The target is an acyl carrier protein from Streptomyces.

Target sequence: MDRDSVTRTGPATGPQHTSAQSTGTEDRLRRVWARLLRHEEIGPDAEFFESGGSSLLASRLLMRVRREFGVELTLEEVYEHRTLRQMAALVDAGAPRAGAAA

Starting binder sequence: SEEEYFQAKIKRVEEIMAIPDHAEKYAAAGKLMDELRNSKTIEENFPEYGRQLKEISPKEMEEKNSDPGLKEEFLKAVLADLKALKEAAAQ

Modelled complex:
């Protein structure tokens, strides 16, 4: 009976190659949301302002996103990309690739 | 009244946002934030928002003060919330 390598890449996949950046972004952003909202059950379709968010918390979110991802979001973008999944996709679209931008 | 309280704070934020000198603007914003954190009106009528105000650490405030863009977004956020609180207080 062969011992599989641990499921560090998840089931059904080999190397962390496909979609890993957007998956990692969503997981990291979920943790940022959880700390700000004091809310641990955050699905990809959870909406920031329906989950206890305020514009004050959104401004703190902007700081955390800039620090974590190097992406500058605005309040308007948070209002427009309201779910965790939508916001993660926005972050991925603006994130510098592997040291490409400062 | 609570509504008048929030209207006065709204006006104060708008005045702060119009200050051209960044250091003066951010000092005034800090003073306002201290007032809001210690506001009995907010604590008694909107305790969840009061909690969110108190969660902003001194280190986090220092980061905002060192970045004009983050500070402007922060002031816009406080203004939006004060307007919402004023509306809620009016019912």
């Amino acid at each position: 009976m062969d011992r599989d390598s641990v499921t560090r890449t998840g089931p059904a996949t080999g190397p962390q190659h496909t979609s890993a950046q957007s998956t990692g972004t969503e997981d990291r952003l979920r943790r940022v949301w959880a700390r700000l909202l004091r809310h641990e059950e955050i699905g990809p379709d959870a909406e920031f302002f329906e989950s206890g968010g305020s514009s004050l918390l959104a401004s703190r979110l902007l700081m955390r996103v800039r620090r974590e991802f190097g992406v500058e979001l605005t309040l308007e973008e948070v209002y427009e990309h309201r779910t965790l999944r939508q916001m993660a996709a926005l972050v991925d679209a603006g994130a510098p690739r592997a040291g490409a931008a400062a | 009244s609570e509504e008048e309280y929030f209207q006065a704070k709204i006006k104060r934020v708008e005045e702060i946002m119009a200050i051209p000198d960044h250091a003066e603007k951010y000092a005034a914003a800090g003073k306002l934030m201290d007032e809001l954190r210690n506001s009995k009106t907010i604590e008694e009528n909107f305790p969840e928002y009061g909690r969110q105000l108190k969660e902003i650490s001194p280190k986090e405030m220092e980061e905002k003060n060192s970045d004009p863009g983050l500070k402007e977004e922060f002031l816009k956020a406080v203004l939006a919330d004060l307007k919402a609180l004023k509306e809620a207080a009016a019912q």

All structures and effects on binding described here come from computational prediction, and none has been measured in a laboratory.

What happens if the starting binder, our first parent, takes E55Q and E63Q together? The design scores below the parent. Binder E55, in helix 4, forms salt bridges with target R38 and R60, while E63, in helix 5, pairs with target R67 and rests against M63. Glutamine keeps their size but drops their charge, and the binder can no longer be placed reliably. Lost attraction to the arginines is a likely cause, though this design cannot separate the two changes.

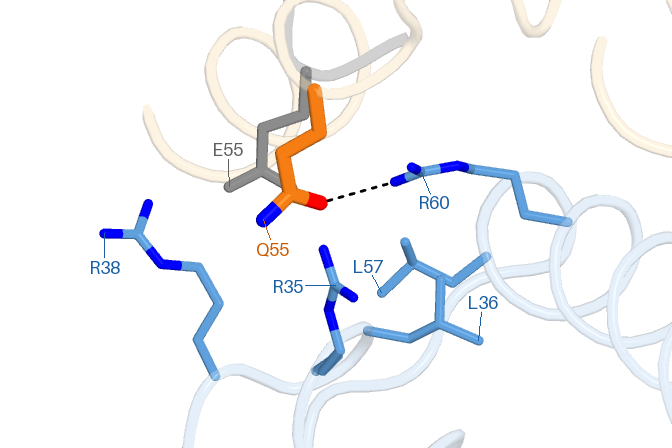
E55Q near target R38, L57 and R60, with the old side chain in gray, the new one in orange and target residues in blue. Throughout, dashed lines are the polar contacts of just the one model drawn; some don't hold up in repeat predictions, and the text doesn't count them.

How does L53F, an aromatic ring in helix 4, fare? The modelled interface deteriorates. The parent's leucine lies against target L56, and with phenylalanine the binding arrangement becomes uncertain. Both side chains are hydrophobic, so shape or bulk may be the trouble.

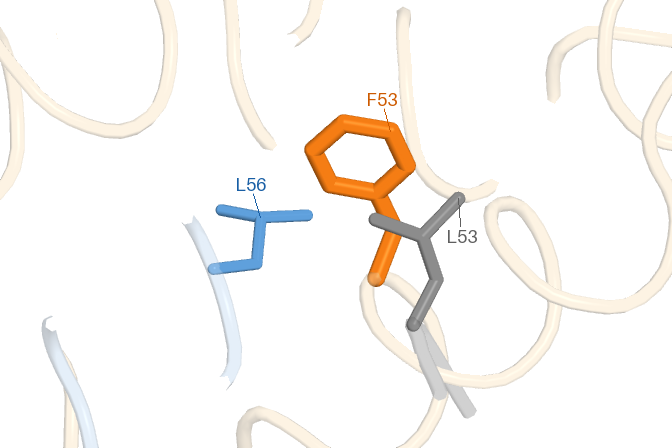
L53F beside target L56.

What about E60V with K64R, both in helix 5? This is a poorer predicted binder. In the parent, E60 forms a salt bridge with target R60, and both E60 and K64 touch target M63. Valine removes the acid, while arginine keeps a positive charge near an arginine-rich surface. Either could matter, and the variant has no dependable placement to tell us which.

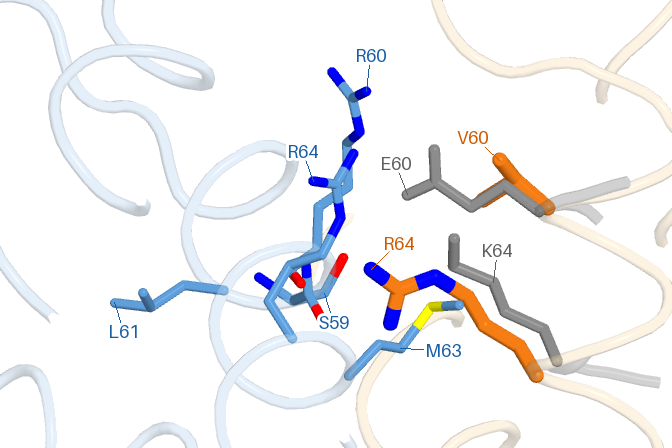
E60V and K64R, overlaid on the parent's pose, near target R60, M63 and R64.

Does a hydroxyl in helix 6, through A77S, make a difference? It does: the design scores below the parent. The alanine's methyl group sits against target S55 and L75. With serine the docking is doubtful, perhaps because a polar group is costly to bury there without a hydrogen-bond partner.

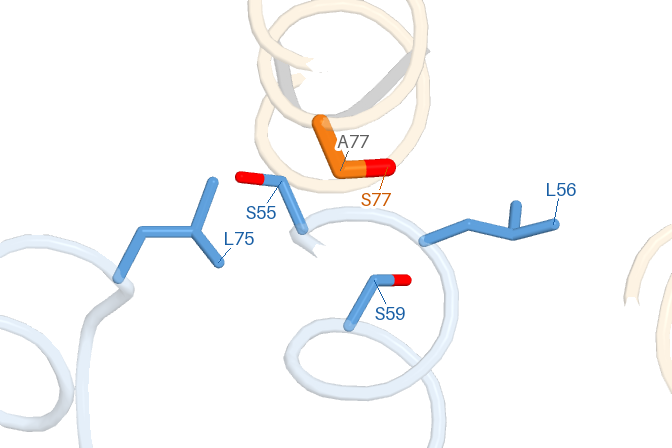
A77S among target S55, L56, S59 and L75.

Suppose helix 6 takes E73W and F74Y instead: what follows? The modelled interface deteriorates. Binder E73 touches target L62 and T74 and hydrogen-bonds to the backbone of L75, whereas tryptophan keeps only the L62 contact. Binder Y74 meets target L56 as the phenylalanine does. Elsewhere, binder Y49 gains contact with target S54, but E60 and E63 lose touch with target M63. The missing backbone bond is a plausible cause, although neither change is tested alone.

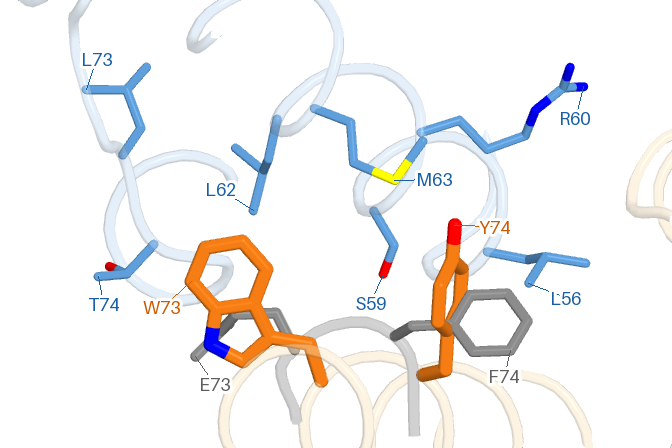
E73W and F74Y with target L56, L62, M63 and T74.

What does I56Y do in the loop after helix 4? It makes a poorer predicted binder. The binder's isoleucine nestles against target L56 and R60. Tyrosine is longer and has a polar tip, which may fit that spot less well, but the complex is too uncertain to show its contacts.

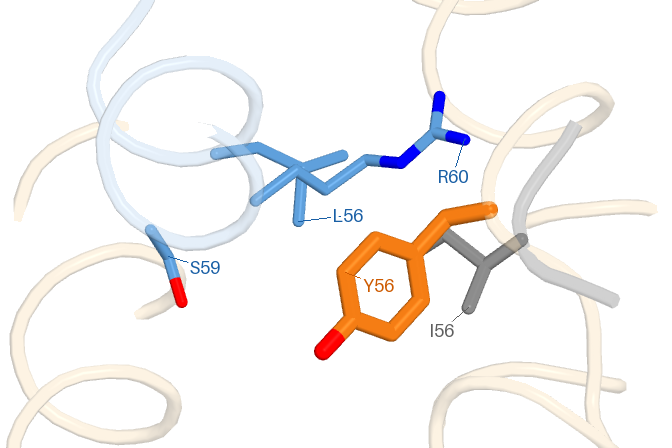
I56Y near target L56, S59 and R60.

Back in helix 6, how does the hydrophobic change A77I compare? It scores below the parent. Alanine's contacts with target S55 and L75 give way to an unresolved binding mode. Since polar serine and nonpolar isoleucine both lose ground, limited room is the simpler explanation.

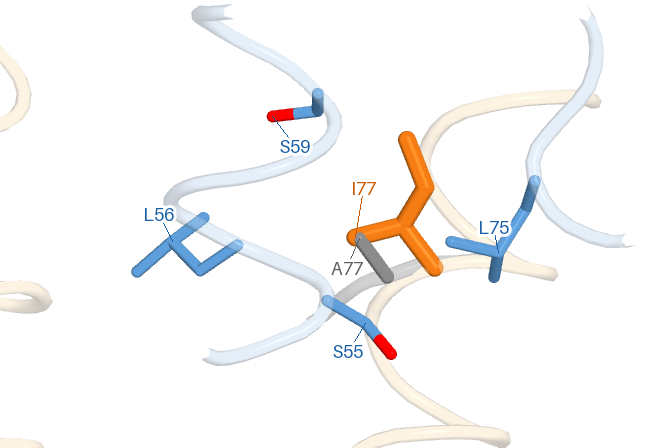
A77I with target S55, L56, S59 and L75.

And if L53G removes a helix 4 side chain altogether? The design scores far below the parent. Glycine has nothing to lay against target L56, its flexibility may loosen the helix, and no convincing complex emerges. Taken with L53F, this suggests that the position suits a medium-sized aliphatic group.

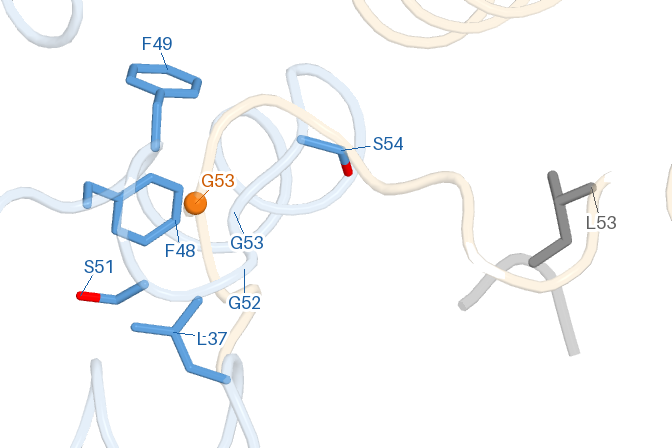
L53G, overlaid on the parent's pose, with target residues including L37, F49, G52 and S54.

What comes of reversing a charge in helix 6 with E73R? The result is a poorer predicted binder. Arginine cannot accept the hydrogen bond that glutamate takes from the backbone of target L75, and it adds positive charge against a basic surface. Either may explain why the binder's position becomes unreliable.

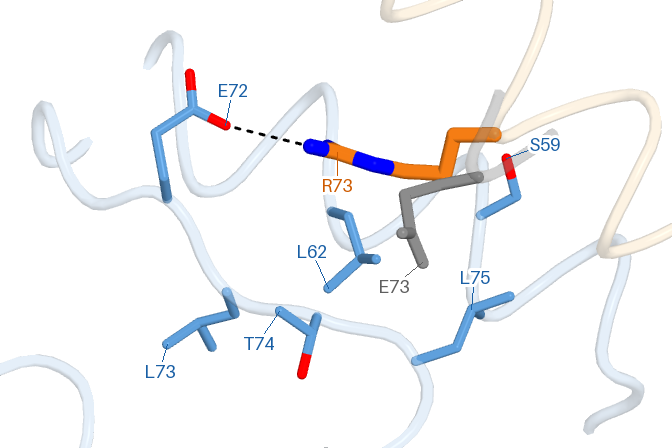
E73R near target L62, T74 and L75.

What if E55D shortens an acid in helix 4 by one carbon? The modelled interface improves, and this design becomes the parent. Where glutamate pairs with target R38 and R60, aspartate pairs with R38 alone. Binder Y49 also gains contact with target S54, and binder D67 no longer lies close to the like-charged target E72. A shorter, less flexible acid may hold R38 more economically, but the contacts do not settle the reason.

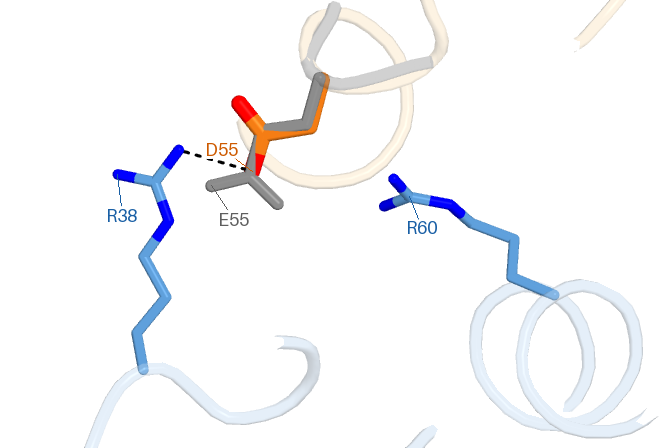
E55D with target R38 and R60.

With D55 carried forward, how do Y49Q and R51D in helix 4 perform? Together they score below the parent. Binder Y49 leans on target S54 and L56, and R51 only grazes target R38. Neither replacement keeps a consistent contact, so the new aspartate finds no lasting partner in R38 despite its opposite charge. Losing the tyrosine ring may be the greater cost, though the pair leaves that open.

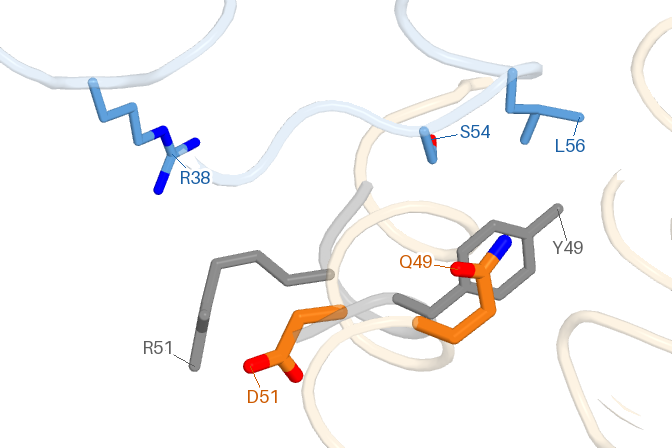
Y49Q and R51D near target R38, S54 and L56.

Where does A77H, a ring in helix 6, rank? It scores far below the parent. Histidine puts a bulky, polar group where a methyl meets target S55 and L75, and the binder has no clear seat on the target. Every replacement tried here is larger than alanine, which supports the idea of a tight space.

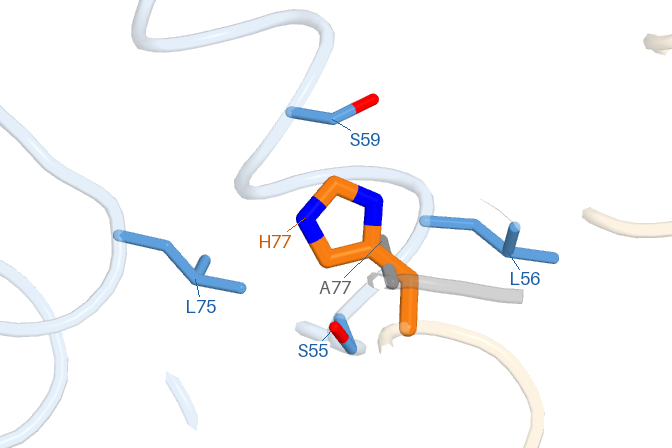
A77H among target S55, L56, S59 and L75.

What is the effect of D67K, in the loop between helices 5 and 6? The modelled interface deteriorates. The parent's aspartate forms a salt bridge with target R66, and lysine puts a positive charge beside that same arginine. Trading attraction for repulsion probably accounts for the decline.

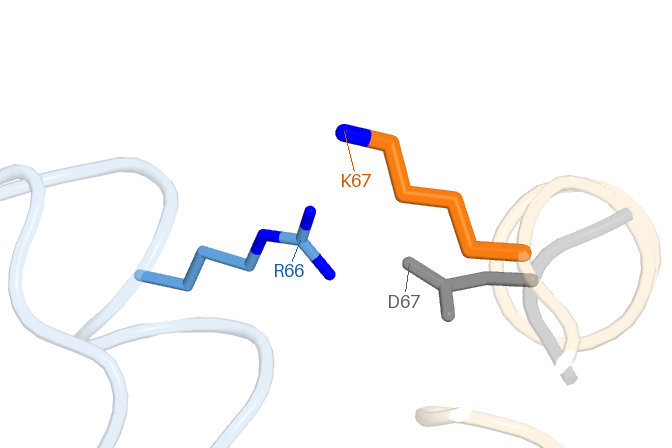
D67K beside target R66.

How does the same swap play out in helix 6, as D81K? This is a much poorer predicted binder. Binder D81 touches target S55 and hydrogen-bonds to the backbone of S55 and L56, at the start of a target helix. Exposed backbone NH groups at such a site welcome a carboxylate. Lysine cannot accept those bonds, which may be why no trustworthy arrangement appears.

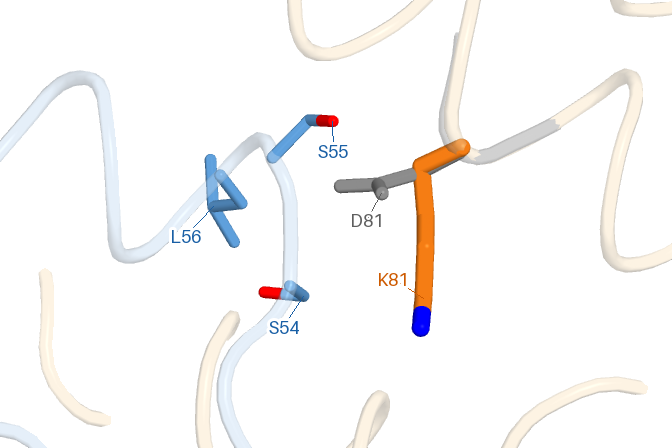
D81K, overlaid on the parent's pose, with target S54, S55 and L56.

What happens when E60Q turns an acid in helix 5 into its amide? The modelled interface deteriorates sharply. Binder E60 lies along target R60 and M63 and forms a salt bridge with that arginine, while the glutamine variant cannot be positioned with any certainty. Because the two side chains have almost the same shape, the charge appears to be what matters.

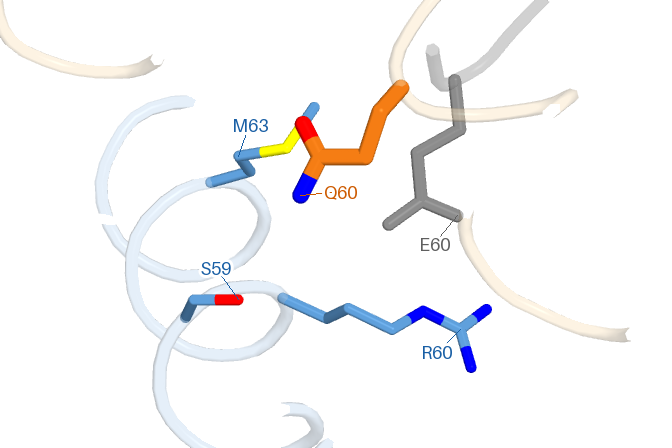
E60Q, overlaid on the parent's pose, near target S59, R60 and M63.

What about Q52E in helix 4 together with D81E in helix 6? The design scores about level with the parent, which stays in place. Binder E52 keeps glutamine's hydrogen bond to target S54 and its contact with L57, but loses the bond to the backbone of G52. Binder E81 still bonds to the backbone of target S55, though it now only touches L56. Binder Y49 also slips off target S54, and E60 loses its packing against target R60. Set beside D81K, this suggests that an acid at position 81 matters more than its exact length.

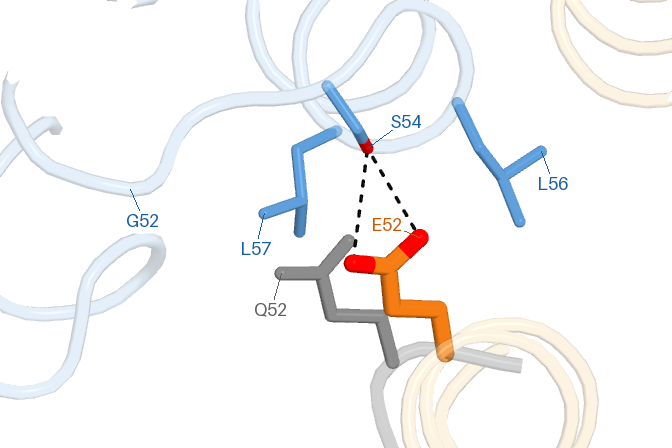
Q52E with target G52, S54, L56 and L57.

Returning to helix 4, what does D55Q do on its own? The design scores far below the parent. Neutral glutamine cannot reproduce aspartate's salt bridge with target R38, and the binding mode becomes ill-defined. This echoes the earlier design containing E55Q, and now points to a need for negative charge at this particular position.

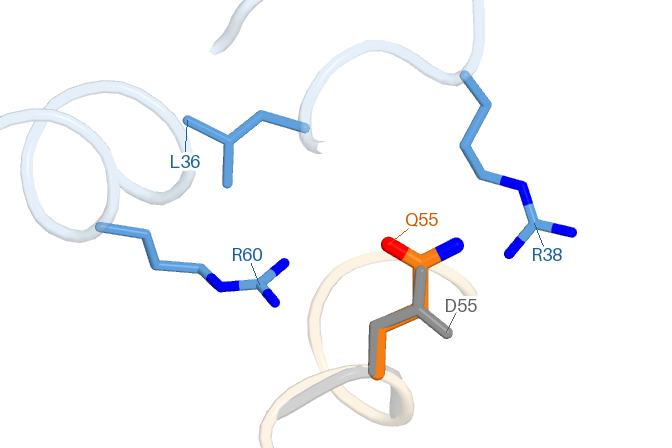
D55Q near target L36, R38 and R60.

How does helix 5 respond to the hydrophobic pair K64F and N65L? The design scores far above the parent, and both changes are kept. Where lysine touches only target M63, phenylalanine spreads across S59, R60 and M63. Binder E60 gains a salt bridge with target R64, although binder I56 and E60 stop packing against target R60. Binder position 65 makes no persistent target contact as either asparagine or leucine. A ring covering the methionine and the arginine's carbon stem, with a positive charge removed, is an appealing explanation. Yet leucine might also steady the helix, so neither change can take the credit alone.

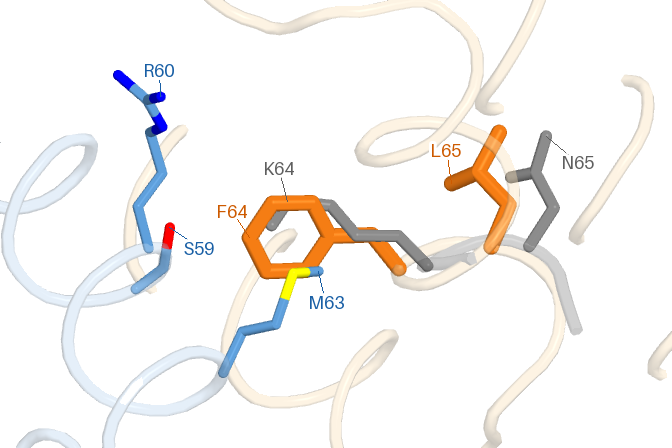
K64F and N65L with target S59, R60 and M63.

This design, carrying E55D, K64F and N65L, is the best overall and a far better predicted binder than the start.

Final binder sequence: SEEEYFQAKIKRVEEIMAIPDHAEKYAAAGKLMDELRNSKTIEENFPEYGRQLKDISPKEMEEFLSDPGLKEEFLKAVLADLKALKEAAAQ

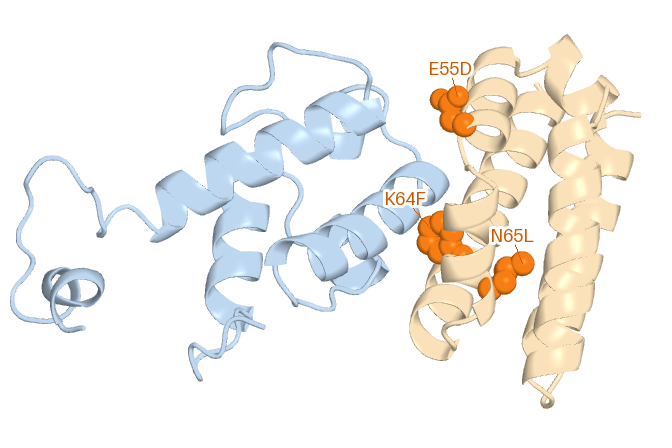
The whole final complex, with the target in pale blue, the binder in pale orange and side chains that differ from the start as orange spheres.

So what does this target want from a binder? The predictions favor acids facing its arginines: binder D55 for target R38, E60 for R60 and R64, and D67 for R66. Binder E63 pairs with target R67 too, though it is never changed alone. They also favor acids that accept hydrogen bonds from the target's backbone, with binder E73 at target L75, and aspartate or perhaps glutamate at binder position 81 by target S55.

Between these polar anchors, the predictions favor closely fitted nonpolar groups. Binder Y49, L53, I56 and F74 gather around target L56, a small A77 sits against target S55 and L75, and binder F64, accompanied by L65, covers target S59, R60 and M63. They argue against neutralizing the acids at binder positions 55 and 60, putting positive charge at 67, 73 or 81, enlarging A77, placing aromatic rings at 53 or 56, or stripping away the side chain of L53.